# Editing a minibinder against a bacterial glycosyltransferase

The target is a bacterial glycosyltransferase family 2 protein.

Target sequence: MEDLVSIVVPVYNVEKYLKKSIESILNQTYDNLEVLLVDDGSTDSSGEICDSFIKVDSRIRVFHKENGGLSDARNFGIEHMKGQYVSFIDGDDYISKDYVWKLYHSLKNNNSEVSICSFFIG

Starting binder sequence: QERRAFAILIKFRGDKEAWRRKIVELLVEAALGRVKVTNVDGDVTPEEQKELLVRLLKKIGDDVVDFLR

Backbone model:
């Protein structure tokens, strides 16, 4: 059984990008995820987009808070995560299918506490 | 468009109340070279690695950045 990885996604007024971003996270080859969508008081349709994914995938958890800045949203996600591992993906970014798998296995194979990579979109 | 986005996975243990502090401490230790950091594709120099870790620290808590400078 794979360890739980928490993905914290701070969201503020990213309606143009958010669906693709969430879909890229849900399409990861690493399955055991929780995805915390933290809506930081968006004034566009970002919050509604977050909510629309609740019934799409059971790994999605949505939180709505008053605007406090994306750092505050990231910290909110940290306080609610249940995973032994955490990664942060901005709501206007998307990731390749192997992103989490590569990071997780690099970390495990090297017995490290942090793994990093640069990644390209597209 | 090339996006040199910071991709990081952090392992930690601890009770919920201290999770932020432990993540910040781990990232500070990693930036100082005191904790092993792996590069998935091996394309990040030590200097770039420190810059990326500092950038993540700024995204989590601005108060830590001045300490690292």
């Amino acid at each position: 059984m794979e360890d739980l990885v928490s993905i914290v996604v701070p969201v503020y007024n990213v309606e143009k990008y958010l669906k693709k971003s969430i879909e890229s996270i849900l399409n990861q080859t690493y399955d055991n995820l929780e995805v915390l969508l933290v809506d930081d008081g968006s004034t566009d349709s970002s919050g509604e987009i977050c909510d629309s994914f609740i019934k799409v995938d059971s790994r999605i958890r949505v939180f709505h808070k008053e605007n406090g800045g994306l750092s505050d949203a990231r910290n909110f996600g940290i306080e609610h995560m249940k995973g032994q591992y955490v990664s942060f993906i901005d709501g206007d970014d998307y990731i390749s299918k192997d992103y989490v798998w590569k990071l997780y296995h690099s970390l495990k194979n090297n017995n490290s506490e942090v793994s990093i990579c640069s990644f390209f979109i597209g | 468009q090339e996006r040199r986005a910071f991709a990081i996975l952090i392992k930690f243990r601890g009770d919920k109340e201290a999770w932020r502090r432990k993540i910040v401490e781990l990232l500070v230790e990693a930036a100082l070279g005191r904790v092993k950091v792996t590069n998935v594709d091996g394309d990040v120099t030590p200097e770039e690695q420190k810059e990326l870790l500092v950038r993540l620290l700024k995204k989590i808590g601005d108060d830590v950045v001045d300490f690292l400078r």

All structures and binding outcomes here are computed predictions, not measurements.

## I10A, V37Y, K59W

With I10A, V37Y and K59W, the candidate ranks lower than the starting design. It has no reliable pose, so only the old contacts can guide us. In the binder, Ile10 pairs its backbone with target Val86, Val37 rests against target Val114 and Ile116, and Lys59 forms a salt bridge with target Asp90. Alanine offers less hydrophobic surface, and the two aromatic rings may crowd their sites.

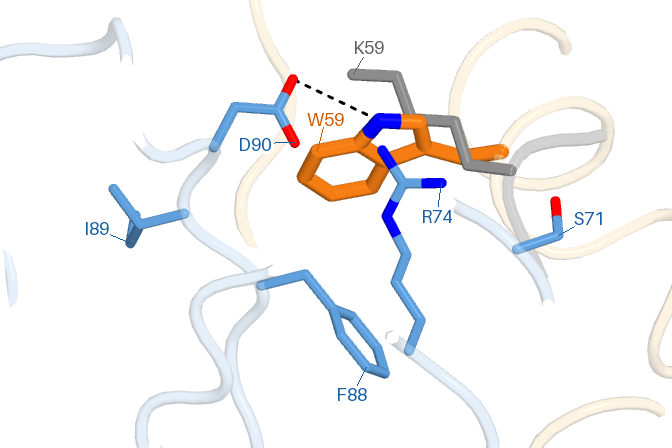
K59W beside target Ser71, Arg74 and Asp90, with the old side chain gray, the new one orange and target residues blue. The close-ups each come from a single predicted structure, whose polar contacts are dashed; a bond that most other predictions lack is treated as absent in the text.

## L9I, L26P, N39R, D62N

The combination L9I, L26P, N39R and D62N is predicted to be harmful, and its placement is uncertain. Leu9, on the binder's strand, sits among target Tyr85, Val86, Leu103, Tyr104 and Leu107. Isoleucine branches closer to the backbone and may fit there less well. Proline could also distort the binder's first helix, where Leu26 meets target Glu113 and Val114.

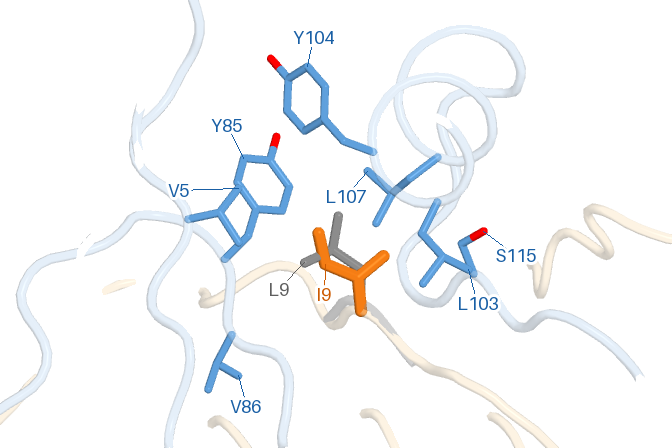
L9I among target Tyr85, Val86, Leu103, Tyr104 and Leu107.

## K11R, L26R, D41S, I60Y

K11R, L26R, D41S and I60Y give what is expected to be a weaker binder. No dependable complex emerges. The binder's Lys11 and Leu26 both adjoin target Glu113, so arginine looks plausible at either, but charge matching does not guarantee a fit. Tyrosine may also be too bulky to replace Ile60, on the binder's second helix, against target Ile78 and Phe88.

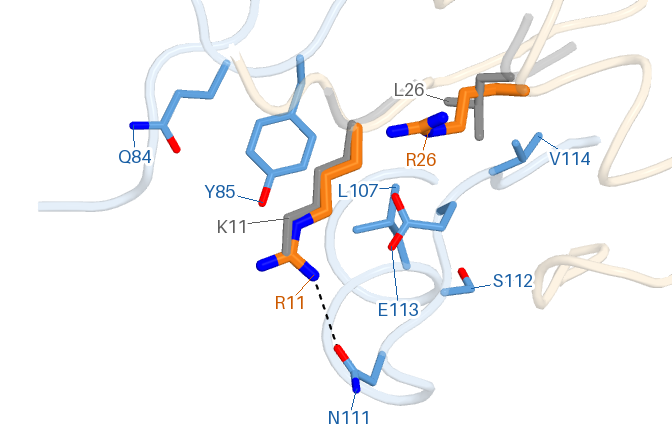
K11R and L26R near target Tyr85, Glu113 and Val114.

## R3Y, I8Y, F12W

R3Y, I8Y and F12W leave the ranking about level, and the starting design remains the running best. The binder's Tyr3 gains a backbone hydrogen bond with target Ile121, and its Trp12 reaches target Met81. Its Tyr8 keeps the old contacts with target Ser87 and Ile116 but loses Val114. These rings are accommodated without a net gain.

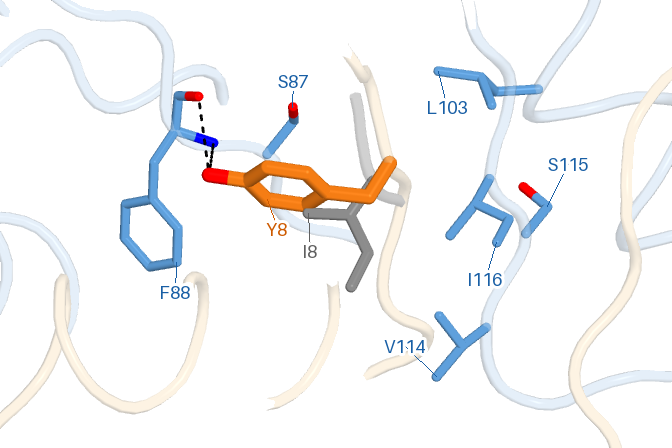
I8Y near target Ser87, Val114 and Ile116.

## R3K, I10T, V35K

Together, R3K, I10T and V35K are predicted to be harmless, though no advance. The binder's Lys35 makes a new salt bridge with target Glu113, and its Lys3 contacts target Ser118. However, Thr10 on the binder's strand loses both the backbone bond and the packing that isoleucine had with target Val86. Gains and losses may cancel.

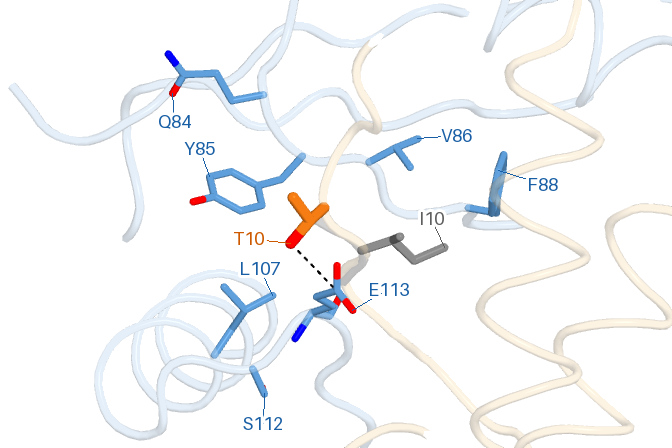
I10T near target Gln84, Tyr85 and Val86.

## R20K, V35T, I60A

The modelled interface deteriorates with R20K, V35T and I60A, leaving the binder's position unresolved. Its Arg20 had donated a hydrogen bond to target Asn75, which lysine may not reproduce, while its Val35 hardly met the target. Alanine at binder position 60 probably leaves a gap beside the hydrophobic target residues Ile78 and Phe88.

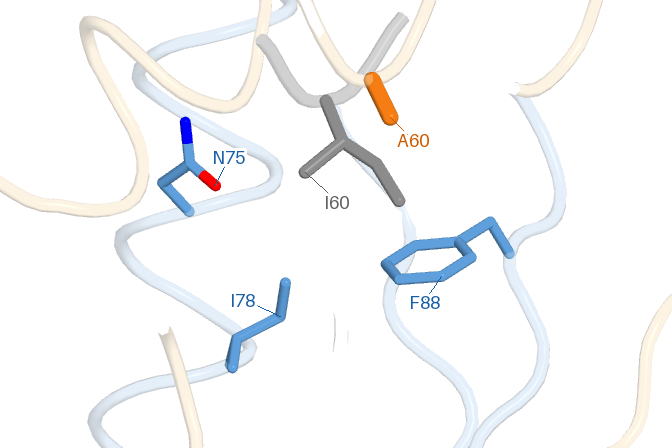
I60A, laid onto the earlier design's pose, with target Asn75, Ile78 and Phe88.

## R3Q, A7L, D43E

The ranking hardly moves for R3Q, A7L and D43E. On the binder's strand, Leu7 retains alanine's contact with target Tyr99 and backbone bond to Cys117, and extends to Ile89 and Leu103. The binder's Gln3 and Glu43 engage little or nothing. There is evidently room for leucine, although its added contacts do not lift this candidate.

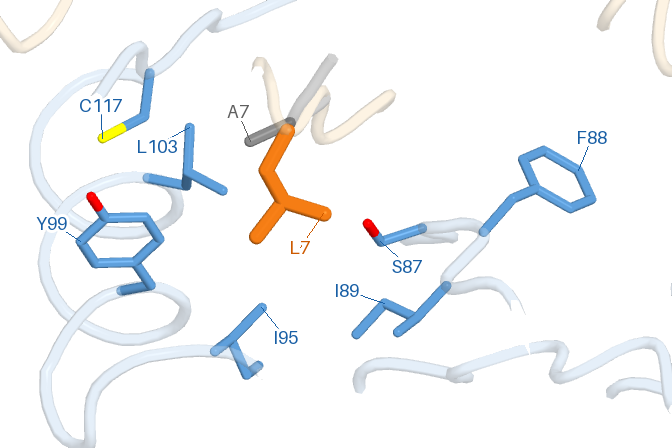
A7L among target Ile89, Tyr99, Leu103 and Cys117.

## Q1M, R4A, L9F, L26F

A candidate carrying Q1M, R4A, L9F and L26F is predicted to bind more weakly. Its pose cannot be trusted. Alanine cannot make the side-chain hydrogen bond that the binder's Arg4 offered target Ser118. Phenylalanine preserves hydrophobicity at binder positions 9 and 26, but a rigid ring may not fit the closely surrounded site of Leu9.

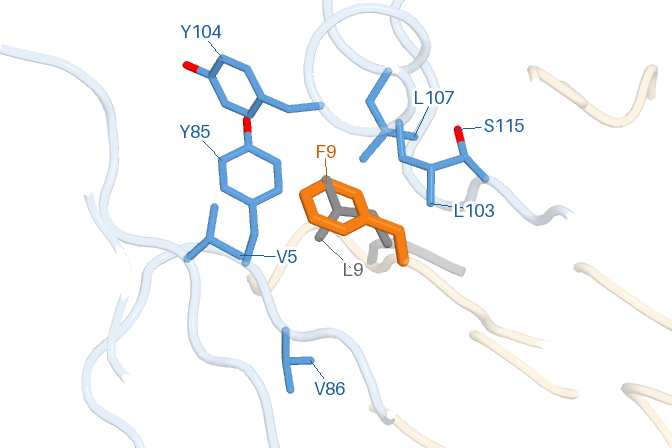
L9F among target Tyr85, Val86, Leu103, Tyr104 and Leu107.

## R4D, L26Q, D43S

R4D, L26Q and D43S make little difference to predicted binding. The binder's Asp4 gives up the hydrogen bond to target Ser118, and its Gln26 only grazes target Glu113. Elsewhere, binder Lys36 gains a backbone bond to Glu113, and binder Leu53 meets target Ile116. Neither Arg4 nor Leu26 appears indispensable in this binder, which cautions against blaming their loss for the earlier setbacks.

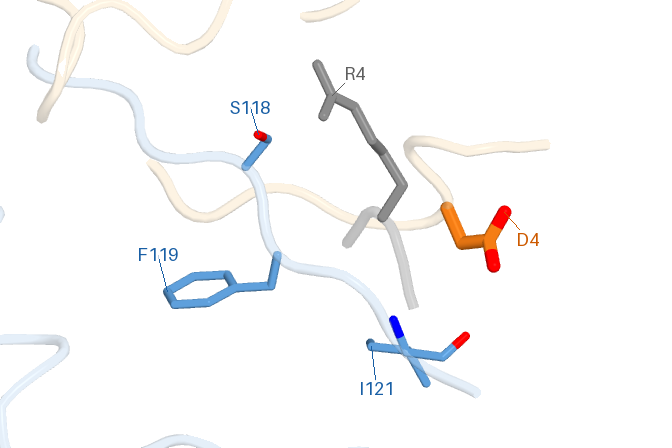
R4D near target Ser118, Phe119 and Ile121.

## N39Q, D41G, K59S

With N39Q, D41G and K59S, the modelled interface improves, and this candidate becomes the running best. In the binder's loop, Gln39 touches target Ile116 as asparagine did, while Gly41 has no lasting contact.

The binder's Ser59 loses the salt bridge to target Asp90 but still contacts Ser71 and Arg74. It also removes a positive charge beside Arg74. Relief of that repulsion could help, as could a more flexible loop, but the edits cannot be credited separately.

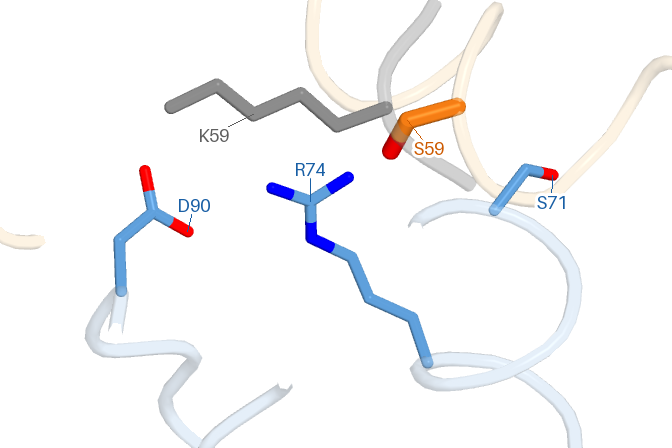
K59S beside target Ser71, Arg74 and Asp90.

## K36N, V44Y, L56H, I60R

Adding K36N, V44Y, L56H and I60R makes the candidate rank far lower, with no credible pose. In the running best, binder Lys36 bonds to the backbone of target Asn110, and binder Val44 touches target Ile116. Binder Leu56 covers target Phe88, and binder Ile60 meets target Arg74 and Ile78. Histidine and arginine bring polar groups to this largely hydrophobic patch, and the arginine may be repelled by Arg74.

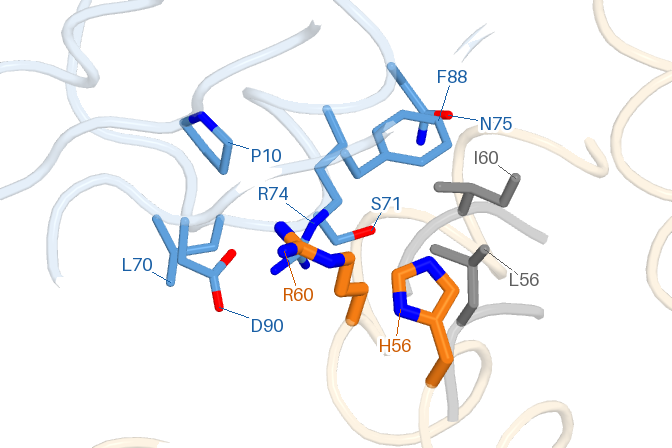
I60R and L56H, laid onto the earlier design's pose, near target Arg74, Asn75 and Phe88.

## R4Y, A7N, L9V, L26F

R4Y, A7N, L9V and L26F are predicted to be very harmful, and the model cannot place the binder with confidence. Asparagine puts a polar amide where binder Ala7 faced target Tyr99. Valine shortens the reach of binder Leu9 toward target Leu103, Tyr104 and Leu107. Isoleucine, phenylalanine and valine at position 9 have each accompanied a decline, suggesting that leucine's shape matters, though none was tested alone.

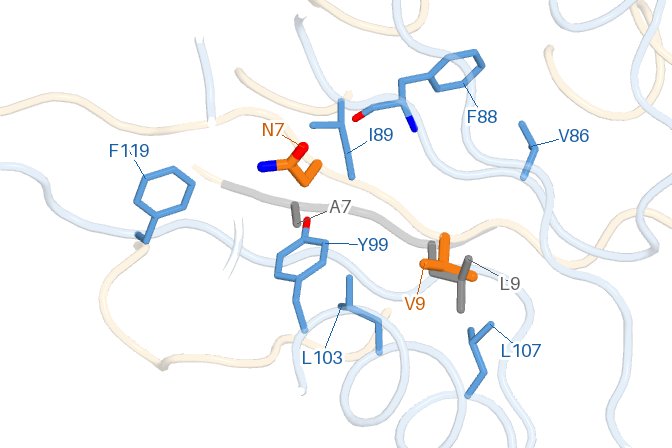
L9V and A7N near target Tyr99, Leu103 and Leu107.

## F12I, K16P, V40A

The candidate with F12I, K16P and V40A is predicted to bind more tightly and takes over as the running best. The binder's Ile12 keeps target Gln84 and Val86 while releasing Met81, and its Pro16 makes no steady contact.

Binder Ala40 loses valine's contact with target Cys117 but retains Lys102, Leu103 and the backbone bond to Ile116. Next door, binder Gly41 gains a backbone bond to target Ser118. A smaller side chain may let this loop settle closer to the target's strand.

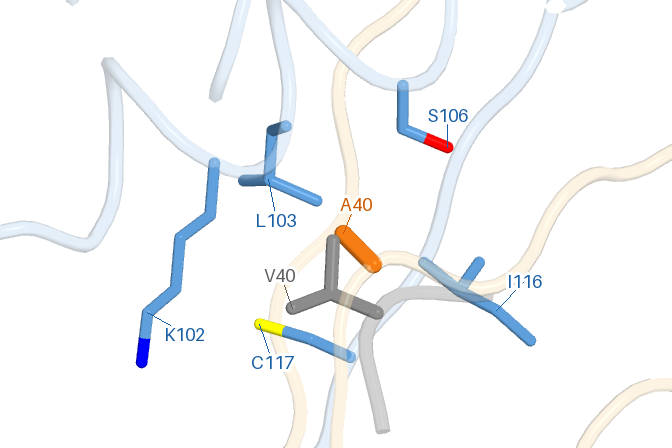
V40A near target Lys102, Leu103, Ile116 and Cys117.

## T38L, G42L, S59Y

A much weaker binder is expected from T38L, G42L and S59Y. No convincing pose is found. The binder's Thr38 had hydrogen-bonded to target Ser106 and Ser112, and leucine has no hydroxyl to offer them. Replacing binder Gly42 may restrict the loop, while tyrosine at binder position 59, like tryptophan earlier, could crowd target Ser71 and Arg74.

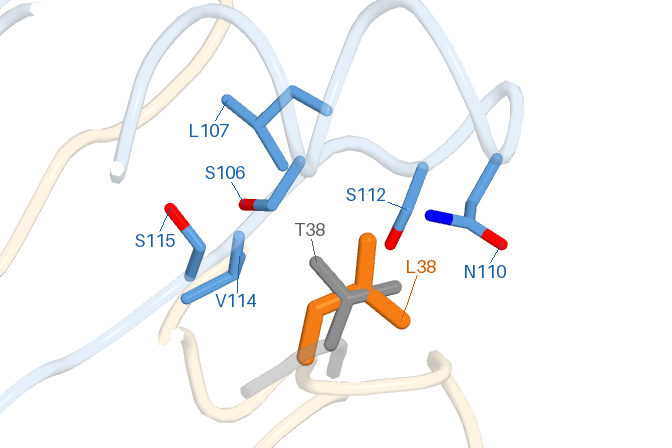
T38L near target Ser106, Asn110, Ser112 and Val114.

## A5N, K11W, L26N

The modelled interface deteriorates sharply with A5N, K11W and L26N. The binder's Asn5 gains a hydrogen bond to target Asp93 but loses Ile121, and its Trp11 adds contact with target Leu107. Its Asn26 largely withdraws from target Glu113 and Val114, much as glutamine did without penalty. Losing Lys11's charge near Glu113 may matter, but the contacts do not explain so large a fall.

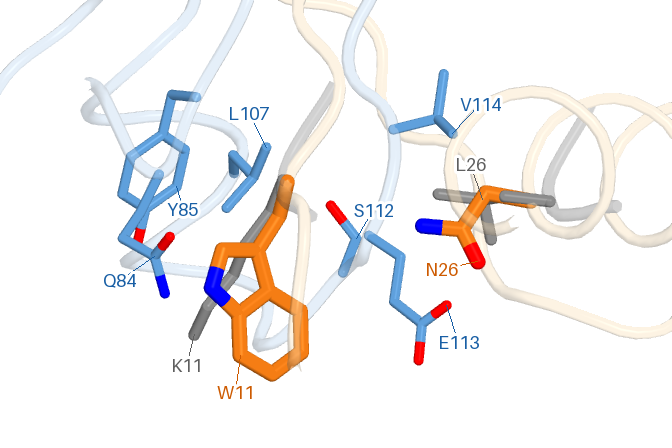
K11W and L26N near target Tyr85, Leu107, Glu113 and Val114.

## E2R, A7L, T38S, I60L

E2R, A7L, T38S and I60L rank higher as a set and are carried into the running best. The binder's Leu7 reaches a hydrophobic cluster of target Ile89, Ile95, Leu103 and Phe119. Its Ser38 preserves the hydrogen bonds to target Ser106 and Ser112, and adds one to the Ser106 backbone.

Binder Leu60 keeps target Phe88 and trades Ile78 for Arg74, while binder Arg2 only skims the target's end. A7L appeared earlier in a neutral candidate, so any benefit from it may depend on the surrounding sequence.

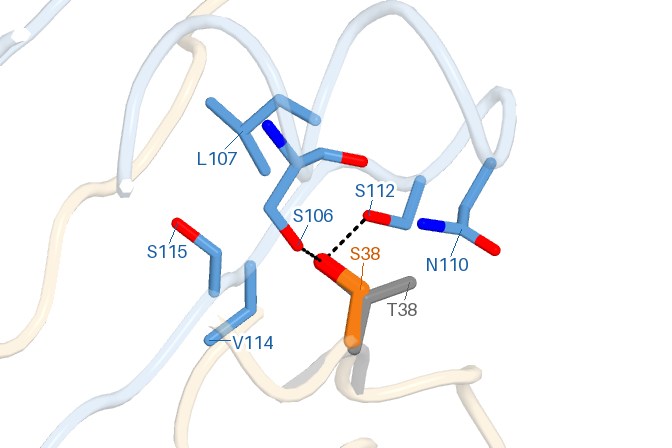
T38S near target Ser106, Asn110, Ser112 and Val114.

## I8V, R20H, S59R

Predicted binding is essentially unchanged by I8V, R20H and S59R. The binder's Val8 keeps target Ser87 and Ile116, and its His20 keeps Asn75 and Ile78. Binder Arg59 restores both the salt bridge to target Asp90 and the like-charge encounter with Arg74. These may offset each other, and a positive charge here is evidently tolerable.

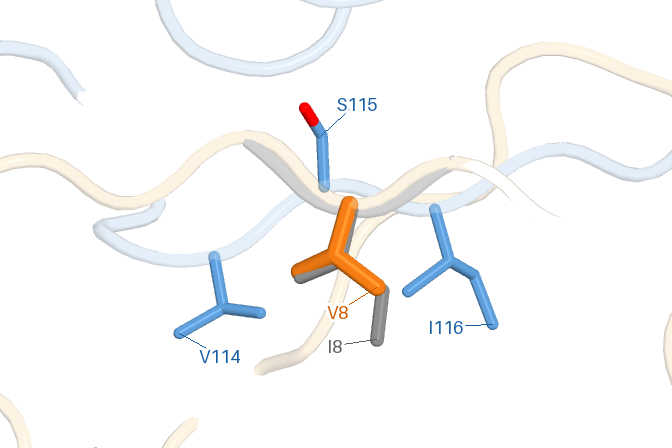
I8V beside target Val114, Ser115 and Ile116.

## A5R, I23M, G42K

A5R, I23M and G42K rank about even with the running best, which is retained. The binder's Arg5 forms a salt bridge to target Asp93 just as its Arg3 loses one, an exchange rather than an addition. Binder Met23 extends to target Phe88 while keeping Ile78 and Val86, and binder Lys42 finds no stable partner.

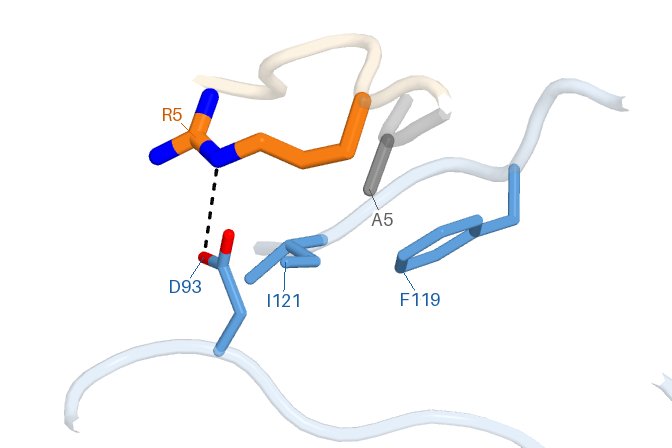
A5R beside target Asp93, Phe119 and Ile121.

## R4D, I10V, K36Y, L60I

With R4D, I10V, K36Y and L60I, the candidate is predicted to bind more weakly. The binder's Val10 keeps its backbone bond to target Val86, but its Tyr36 loses the bond to target Asn110, and its Ile60 loses target Phe88. Binder Asp4 disengages, and neighboring Arg3 lets go of target Asp93 and its backbone bond to Ile121. R4D was tolerated before, so the cost may lie in the other edits or in a strand end that now matters more.

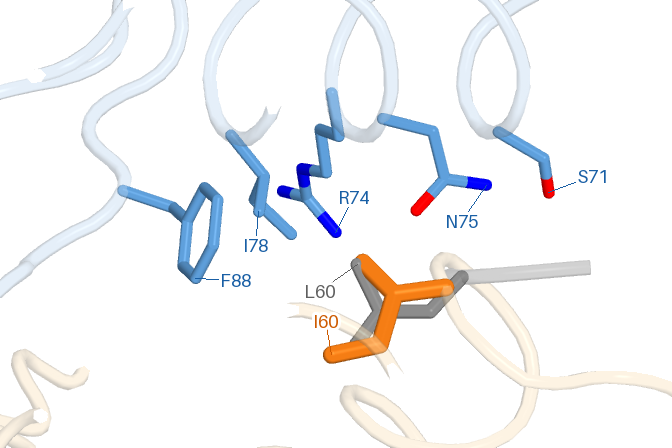
L60I near target Arg74, Asn75, Ile78 and Phe88.

## The resulting design

The overall best carries E2R, A7L, F12I, K16P, T38S, N39Q, V40A, D41G, K59S and I60L. It ranks far higher than the starting design, with a confidently predicted interface.

Final binder sequence: QRRRAFLILIKIRGDPEAWRRKIVELLVEAALGRVKVSQAGGDVTPEEQKELLVRLLKSLGDDVVDFLR

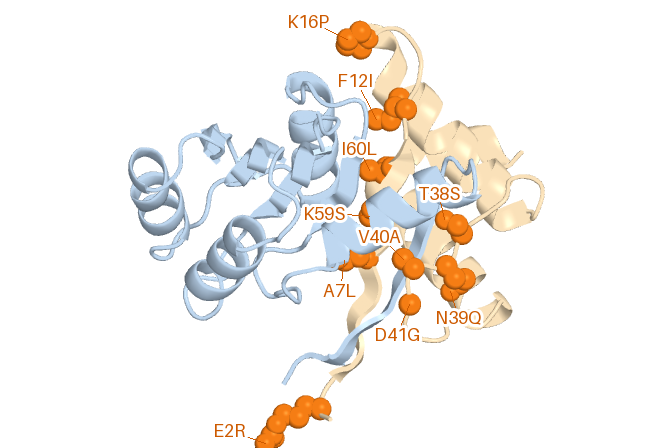
The whole final complex, with the target pale blue, the binder pale orange and side chains that differ from the start as orange spheres.

## What this target wants

The predictions favor a binder strand, from Arg3 to Lys11, that pairs its backbone with target Glu113 to Ile121 and with Val86 and Ser87. Its main hydrophobic anchors are Leu7, against target Ile89, Ile95 and Phe119, and Leu9, among target Tyr85, Leu103, Tyr104 and Leu107. Lysine is the safest choice at binder position 11, while position 8 accepts hydrophobic side chains of several sizes.

In the binder's loop, the predictions favor small residues: a hydroxyl at 38 for target Ser106 and Ser112, and alanine and glycine at 40 and 41, where the backbone bonds to target Ile116 and Ser118. On the helices, binder Trp19 and Ile23 cover the region around target Ile78, Met81 and Val86, and leucines at 56 and 60 cover target Phe88. Serine suits position 59, though arginine is tolerated.

Since edits always came in groups, the warnings are inferences. They argue against replacing binder Leu9 or removing the hydroxyl at 38, and against polar residues at 7 or 56, aromatic rings at 59, and tiny, bulky or charged residues at 60. An added salt bridge or contact is no assurance of tighter predicted binding.